Client: A tryptophan, the only one in its chain, sits in a mostly helical site on my target, a plasmid mobilization protein from Ruminococcus flavefaciens. The binder is a nanobody.

The target sequence is: MNDYNYKYKHKKRAHTRDESERREKVTSLRSSETELKKIQKNAKDAGMSVNNYLNIVGANGRKALTPAIMVQIQNTINYACSMIELHEPDAVVTMQEGVNDLWQKLM

The starting nanobody is: QVQLQESGGGLVQAGGSLRLSCAASGSISGLDQLGWYRQAPGKQRELVAVIMRGKPMYADSVKGRFTISRDNAKNTVYLQMDSLRPEDTAVYYCNAQKGYTVKDDYWGQGTQVTVSS

Consultant: Every structure and binding outcome here comes from computation, not measurement. Numbering runs sequentially along each chain, without an antibody scheme. Mutations are always in the binder, and each variant is compared with the incumbent, the best design so far. The starting design has no reliable pose on the target.

Client: What do p.Lys55Ile in CDR2 and p.Tyr100Phe in CDR3 do?

Consultant: The variant ranks lower. It gives up a positive charge and a hydroxyl, but neither design docks convincingly, so contacts cannot explain the result.

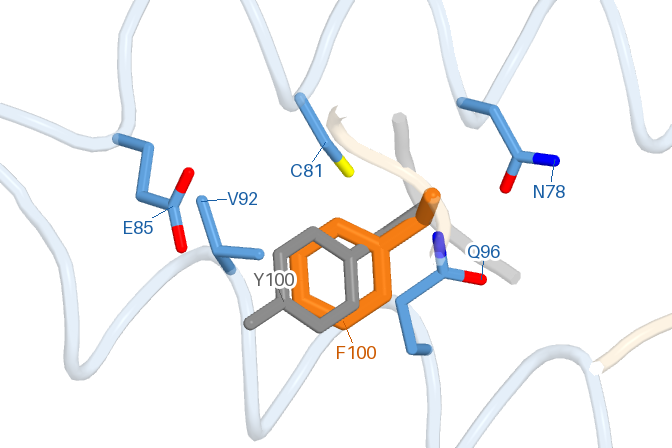
The p.Tyr100Phe mutation, with the old side chain in gray, the new in orange, and target residues including Asn78, Cys81 and Gln96 in blue. Dashes in these pictures mark polar contacts in a single prediction; the text follows the consensus of the predictions, so the two can differ.

Client: And p.Tyr100Arg with p.Lys103Arg, both in CDR3?

Consultant: Predicted affinity is about level. Arg100 makes a backbone hydrogen bond to target Gln96, and Arg103 forms a salt bridge with target Glu85. These contacts bring no clear advantage, so the starting design stays.

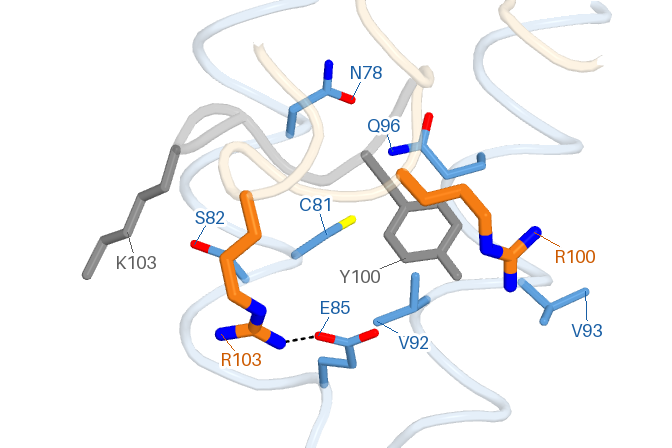
The p.Tyr100Arg and p.Lys103Arg mutations with target Cys81, Glu85 and Gln96.

Client: What about p.Arg53Thr in CDR2 with p.Val102Asn in CDR3?

Consultant: Predicted affinity falls. Both positions become small, neutral and polar, but without a trustworthy pose the cause is unclear.

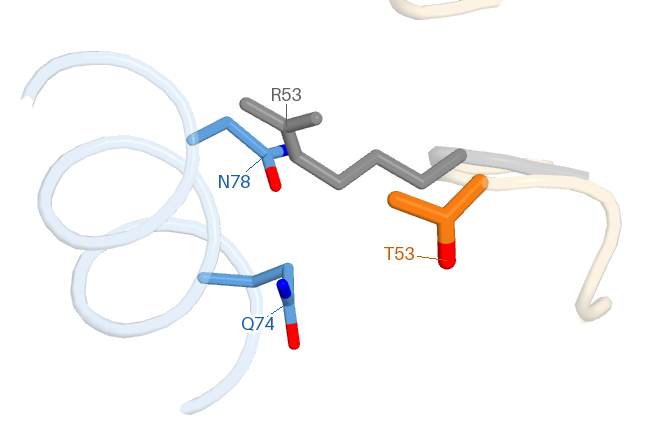
The p.Arg53Thr mutation with target Gln74 and Asn78, the old binder laid onto the new pose.

Client: How do p.Arg53Ala and p.Tyr58Ile fare in CDR2?

Consultant: The ranking hardly moves. Trimming these two large side chains leaves the placement uncertain, and neither mutation is kept.

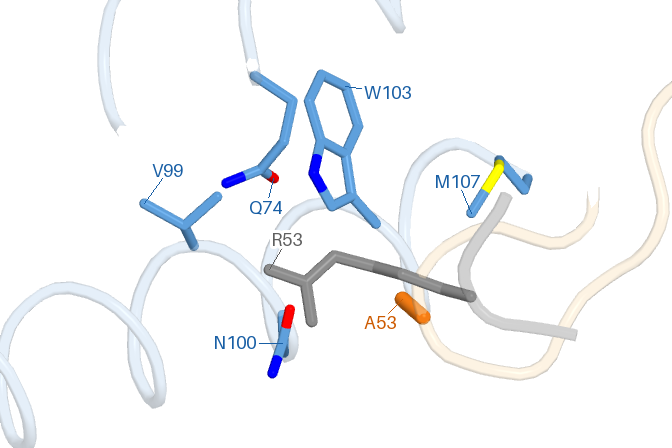
The p.Arg53Ala mutation with target Asn100, Trp103 and Met107.

Client: What follows from p.Val102Thr and p.Asp105Asn in CDR3?

Consultant: Predicted affinity rises sharply, and this variant becomes the incumbent. Thr102 rests against target Tyr79 and Ser82, hydrogen bonding to that serine through both backbone and side chain. Threonine keeps valine's branched shape but offers a hydroxyl, which plausibly suits this partly polar patch. Asn105 removes a negative charge and makes no lasting contact. The mutations arrive together, so neither can take sole credit.

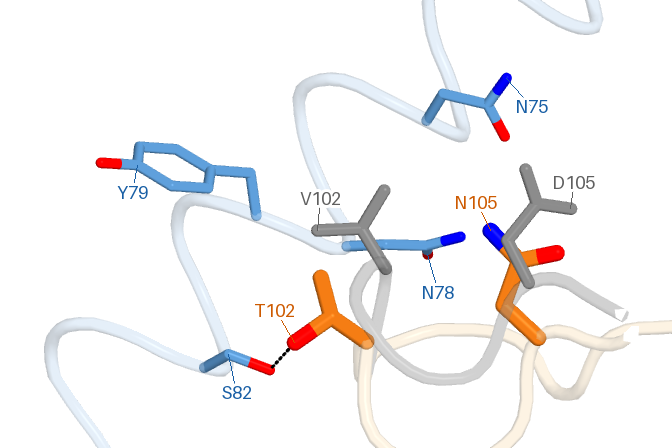
The p.Val102Thr and p.Asp105Asn mutations with target Asn78, Tyr79 and Ser82.

Client: On that background, what about p.Met52Gln and p.Arg53Ser in CDR2?

Consultant: The pair ranks far worse. In the incumbent, Met52 nestles among target Met70, Gln74, Trp103 and Met107, while Arg53 lies against target Trp103 and Asn100 and hydrogen bonds to the latter. The variant has no dependable pose. A polar amide in a greasy patch could be responsible, as could serine's short reach.

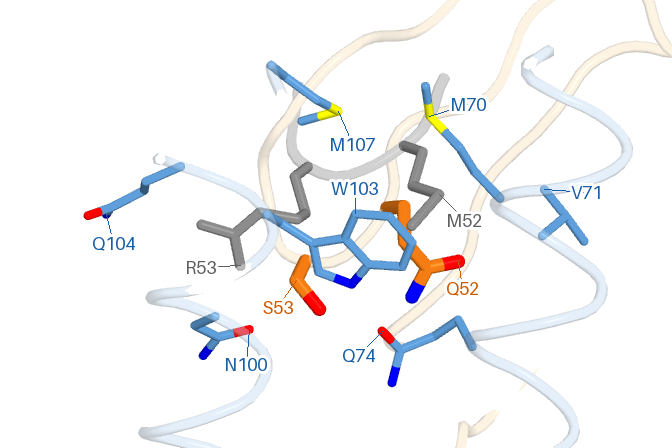
The p.Met52Gln and p.Arg53Ser mutations with target Met70, Asn100, Trp103 and Met107.

Client: And p.Arg53Leu together with p.Lys98Leu in CDR3?

Consultant: Predicted affinity holds roughly steady, and the incumbent stays. Leu53 loses the hydrogen bond but still touches target Asn100 and Trp103, and adds Met107. Lys98 only grazes target Asn78, and Leu98 has no regular partner. Other CDR3 contacts shift too, but the result suggests that nonpolar packing can stand in for arginine at position 53.

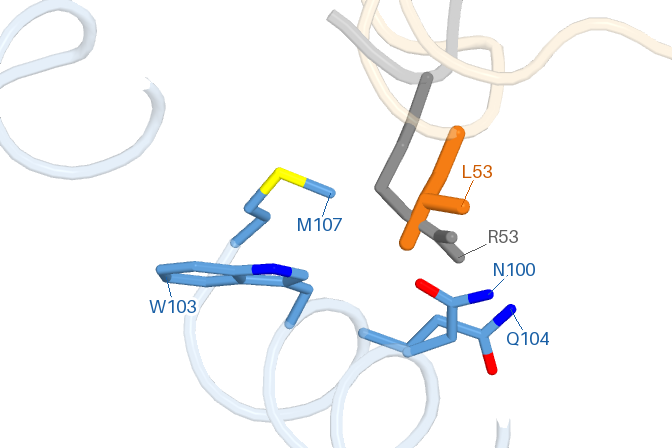
The p.Arg53Leu mutation with target Asn100, Trp103 and Met107.

Client: What does p.Met52Ile do alone?

Consultant: It ranks far lower, and the binder no longer settles into a clear pose. Isoleucine is also hydrophobic, so greasiness is not enough. The space beside target Trp103 and its neighboring methionines probably needs methionine's long, flexible, unbranched chain.

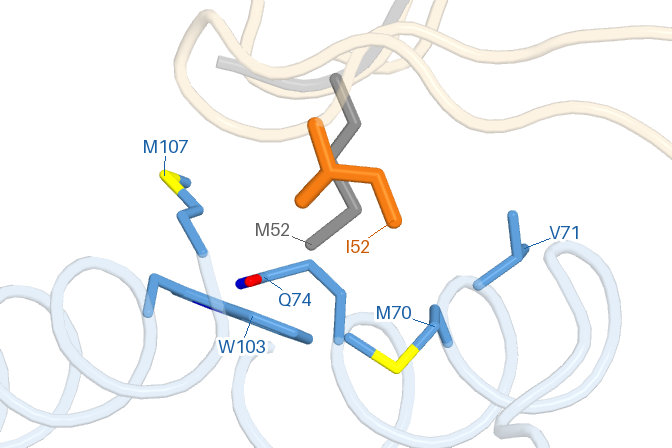
The p.Met52Ile mutation with target Met70, Gln74, Trp103 and Met107.

Client: How about p.Tyr100Val?

Consultant: Predicted affinity decreases steeply. The incumbent's Tyr100 spans two target helices, touching Gln74, Ile77 and Cys81 on one and Gln96, Val99 and Asn100 on the other. It also hydrogen bonds to target Asn100 and, through its backbone, to Asn78. Valine keeps only the Gln96 contact and seems too small to fill the groove.

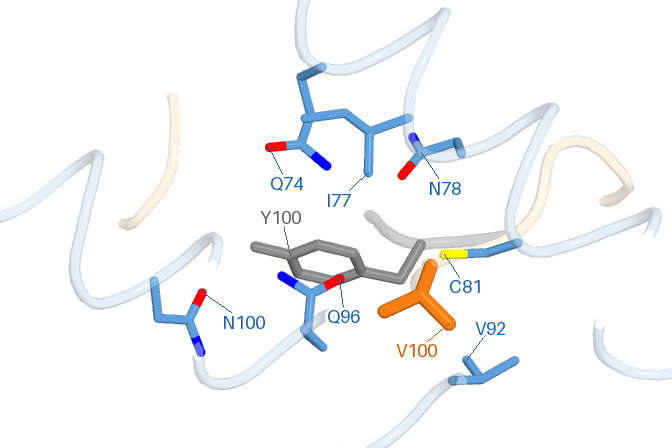
The p.Tyr100Val mutation with target Ile77, Cys81, Gln96 and Asn100.

Client: And p.Tyr100Phe by itself?

Consultant: It ranks about the same and is not adopted. Phenylalanine retains the packing and the backbone bond to target Asn78, losing the hydrogen bonds to target Asn100. That suggests the ring matters much more than its hydroxyl.

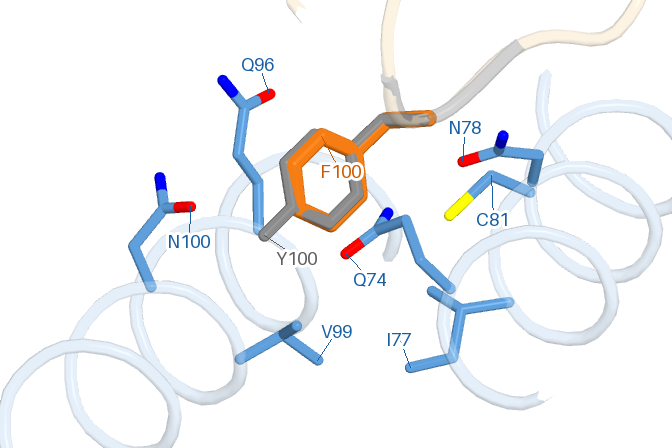
The p.Tyr100Phe mutation with target Ile77, Asn78, Val99 and Asn100.

Client: What happens with p.Thr102Gly?

Consultant: There is a large fall in predicted affinity, and the pose becomes uncertain. Glycine has no side chain to lean on target Tyr79 or hydrogen bond to Ser82, and it may also loosen the loop.

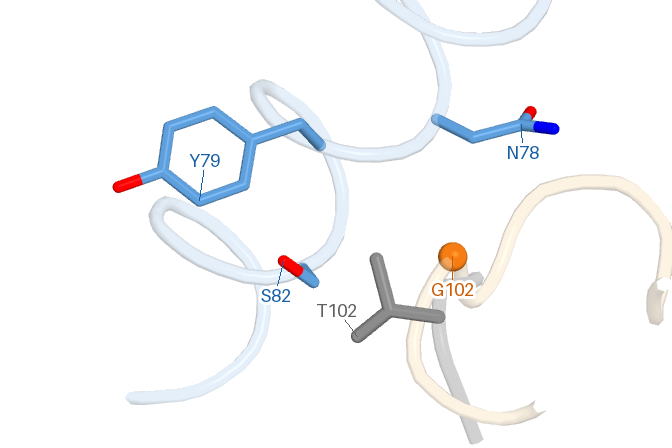
The p.Thr102Gly mutation with target Asn78, Tyr79 and Ser82.

Client: Where does p.Tyr100Gln land?

Consultant: It ranks lower. Glutamine preserves the backbone bond to target Asn78 and touches Cys81 and Gln96, but loses Gln74, Ile77, Val99 and Asn100. A slender polar chain apparently replaces only part of the ring's broad surface.

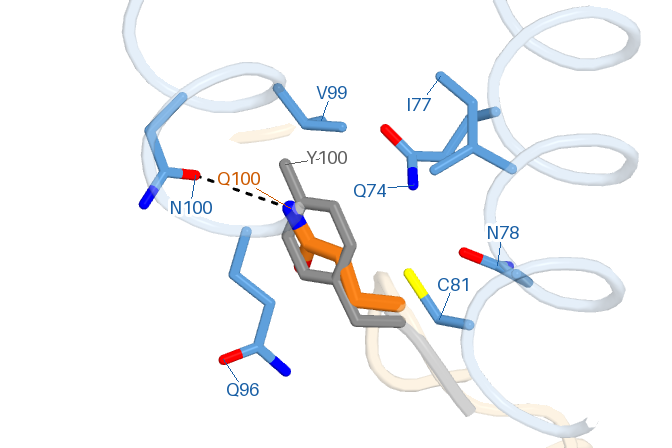
The p.Tyr100Gln mutation with target Asn78, Cys81 and Gln96.

Client: What about p.Met57Leu in CDR2 with p.Tyr100Asp?

Consultant: This variant ranks far worse. Leu57 keeps methionine's contacts with target Pro67, Met70 and Met107. However, the pose shifts, and Asp100 lies against target Tyr79, having lost all of tyrosine's partners. The contacts point toward the aspartate, though this pair alone cannot establish that.

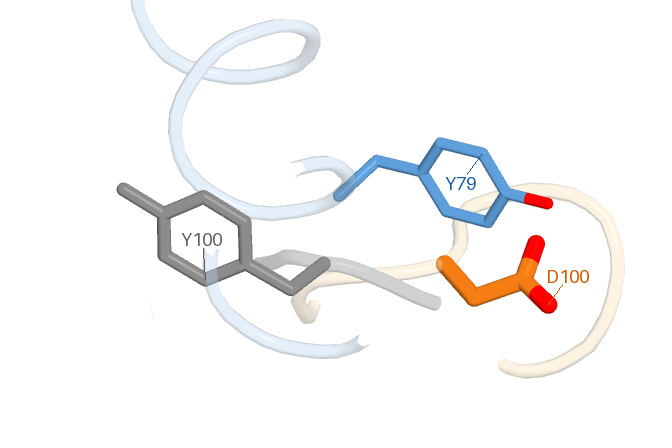
The p.Tyr100Asp mutation with target Tyr79, the old binder laid onto the new pose.

Client: And p.Tyr100Asp on its own?

Consultant: Predicted affinity falls sharply, with no credible pose remaining. Aspartate is therefore enough to cause a large loss, probably because a short, charged side chain fits poorly against target Ile77, Cys81 and Val99. The separate effect of binder Leu57 remains unknown.

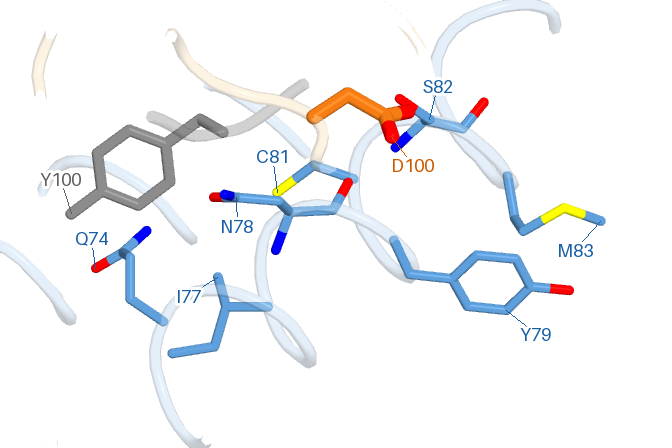
The p.Tyr100Asp mutation with target Ile77, Asn78 and Cys81, the variant laid onto the earlier design's pose.

Client: How does p.Met52Ile fare alongside p.Lys55Ile?

Consultant: The combination ranks far lower and cannot be placed reliably. In the incumbent, Lys55 lies along target Met107 and hydrogen bonds to its backbone, which isoleucine's side chain cannot do. Since p.Met52Ile is already damaging alone, this says little about position 55.

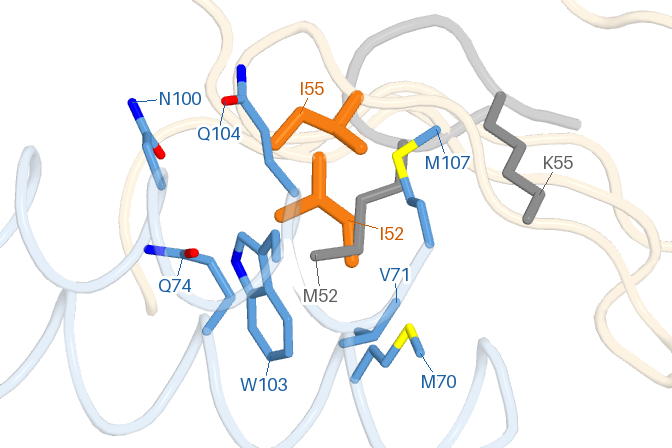
The p.Met52Ile and p.Lys55Ile mutations with target Met70, Trp103 and Met107.

Client: What of p.Gln33Val in CDR1 with p.Thr102Val?

Consultant: Predicted affinity decreases greatly, and the docking becomes unreliable. Gln33 only brushes target Val71, Gln74, Asn75 and Asn78, whereas restoring Val102 removes the hydroxyl that bonds to target Ser82. This fits a role for that hydroxyl, although the CDR1 mutation may contribute.

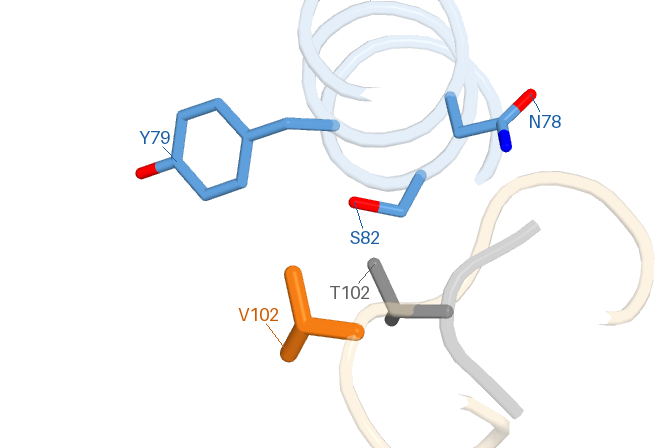
The p.Thr102Val mutation with target Asn78, Tyr79 and Ser82.

Client: What does p.Lys55Trp do?

Consultant: It ranks far worse, with no well-defined pose. Lysine's flexible chain and amine reach Met107 at the target's C-terminal end. A bulky, rigid indole may be unable to match that combination of packing and hydrogen bonding.

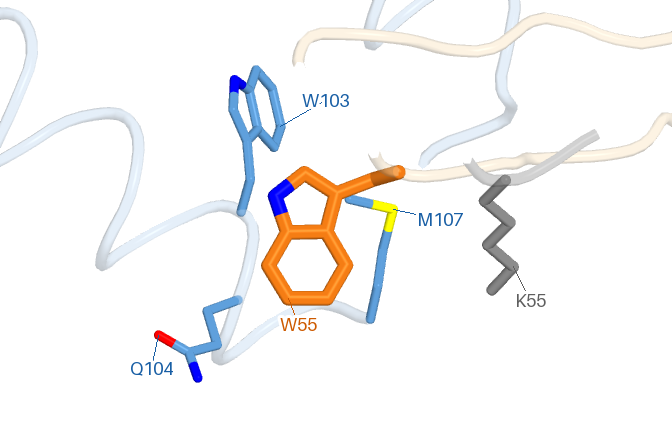
The p.Lys55Trp mutation with target Trp103, Gln104 and Met107.

Client: And p.Tyr100Arg with p.Thr102Lys?

Consultant: Predicted affinity falls a long way, and no convincing pose emerges. Long, positive side chains replace both the ring between the helices and the threonine at target Ser82. Either mutation could account for the loss.

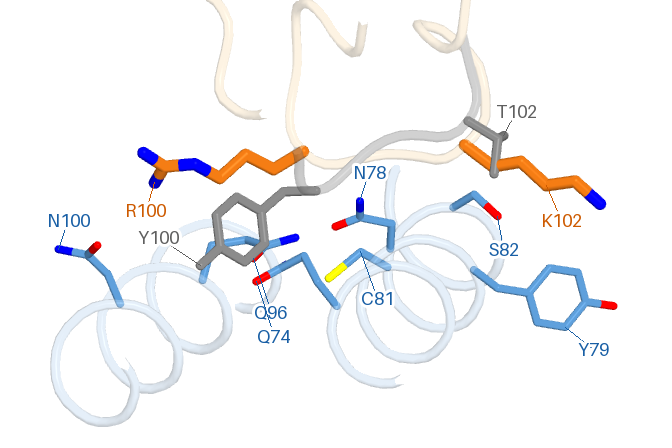
The p.Tyr100Arg and p.Thr102Lys mutations with target Tyr79, Cys81, Ser82 and Gln96.

Client: What about p.Gly99Leu in CDR3?

Consultant: Predicted affinity increases, making this the new incumbent. Gly99 scarcely reaches target Gln74 and Asn78, while leucine presses against Gln74. Elsewhere, binder Gln33 gains a hydrogen bond to target Asn75 and binder Thr101 gains one to target Ser82, although binder Met52 loses touch with target Met70. Leucine may fill spare room and steady the loop.

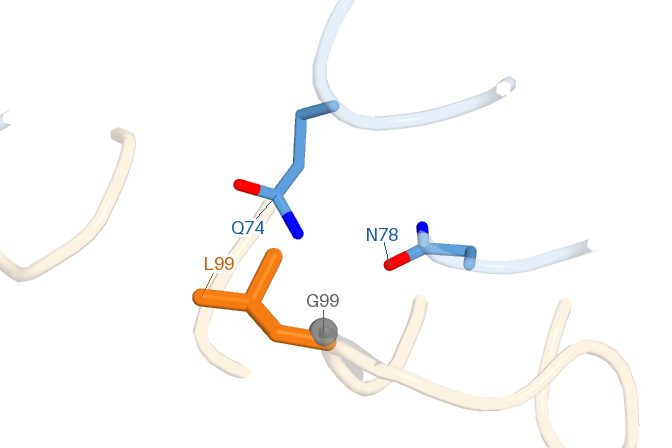
The p.Gly99Leu mutation with target Gln74 and Asn78.

Client: Which design is best overall?

Consultant: The one carrying p.Gly99Leu, p.Val102Thr and p.Asp105Asn. It ranks far better than the start, and its interface is predicted with moderate confidence.

Its sequence is: QVQLQESGGGLVQAGGSLRLSCAASGSISGLDQLGWYRQAPGKQRELVAVIMRGKPMYADSVKGRFTISRDNAKNTVYLQMDSLRPEDTAVYYCNAQKLYTTKDNYWGQGTQVTVSS

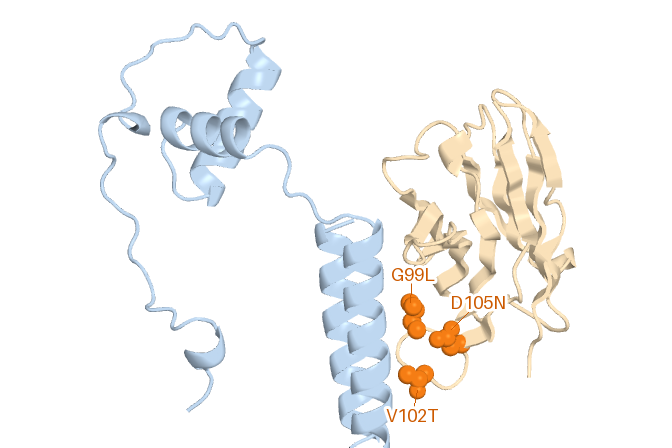
The whole final complex, with the target in pale blue, the binder in pale orange and side chains that differ from the start as orange spheres.

Client: What does this target want from a binder?

Consultant: In CDR3, the predictions favor an aromatic ring at position 100, either tyrosine or phenylalanine, lying between the target's helices. They also favor threonine at 102 beside target Tyr79 and Ser82, and leucine over glycine at 99 against target Gln74. Binder Asn105 is carried along, with its own contribution unresolved.

In CDR2, they favor flexible methionine at 52 against target Trp103 and Met107, and lysine at 55 reaching the backbone of that same Met107. Position 53 appears to accept arginine or leucine. Binder Leu47, Val50 and Met57 add hydrophobic packing around target Pro67 to Val71, though no variant isolates their importance.

The predictions argue against valine, glutamine or aspartate at 100, glycine at 102, isoleucine at 52 and tryptophan at 55. Even a swap that keeps a side chain hydrophobic is risky here if it changes the shape that meets the target.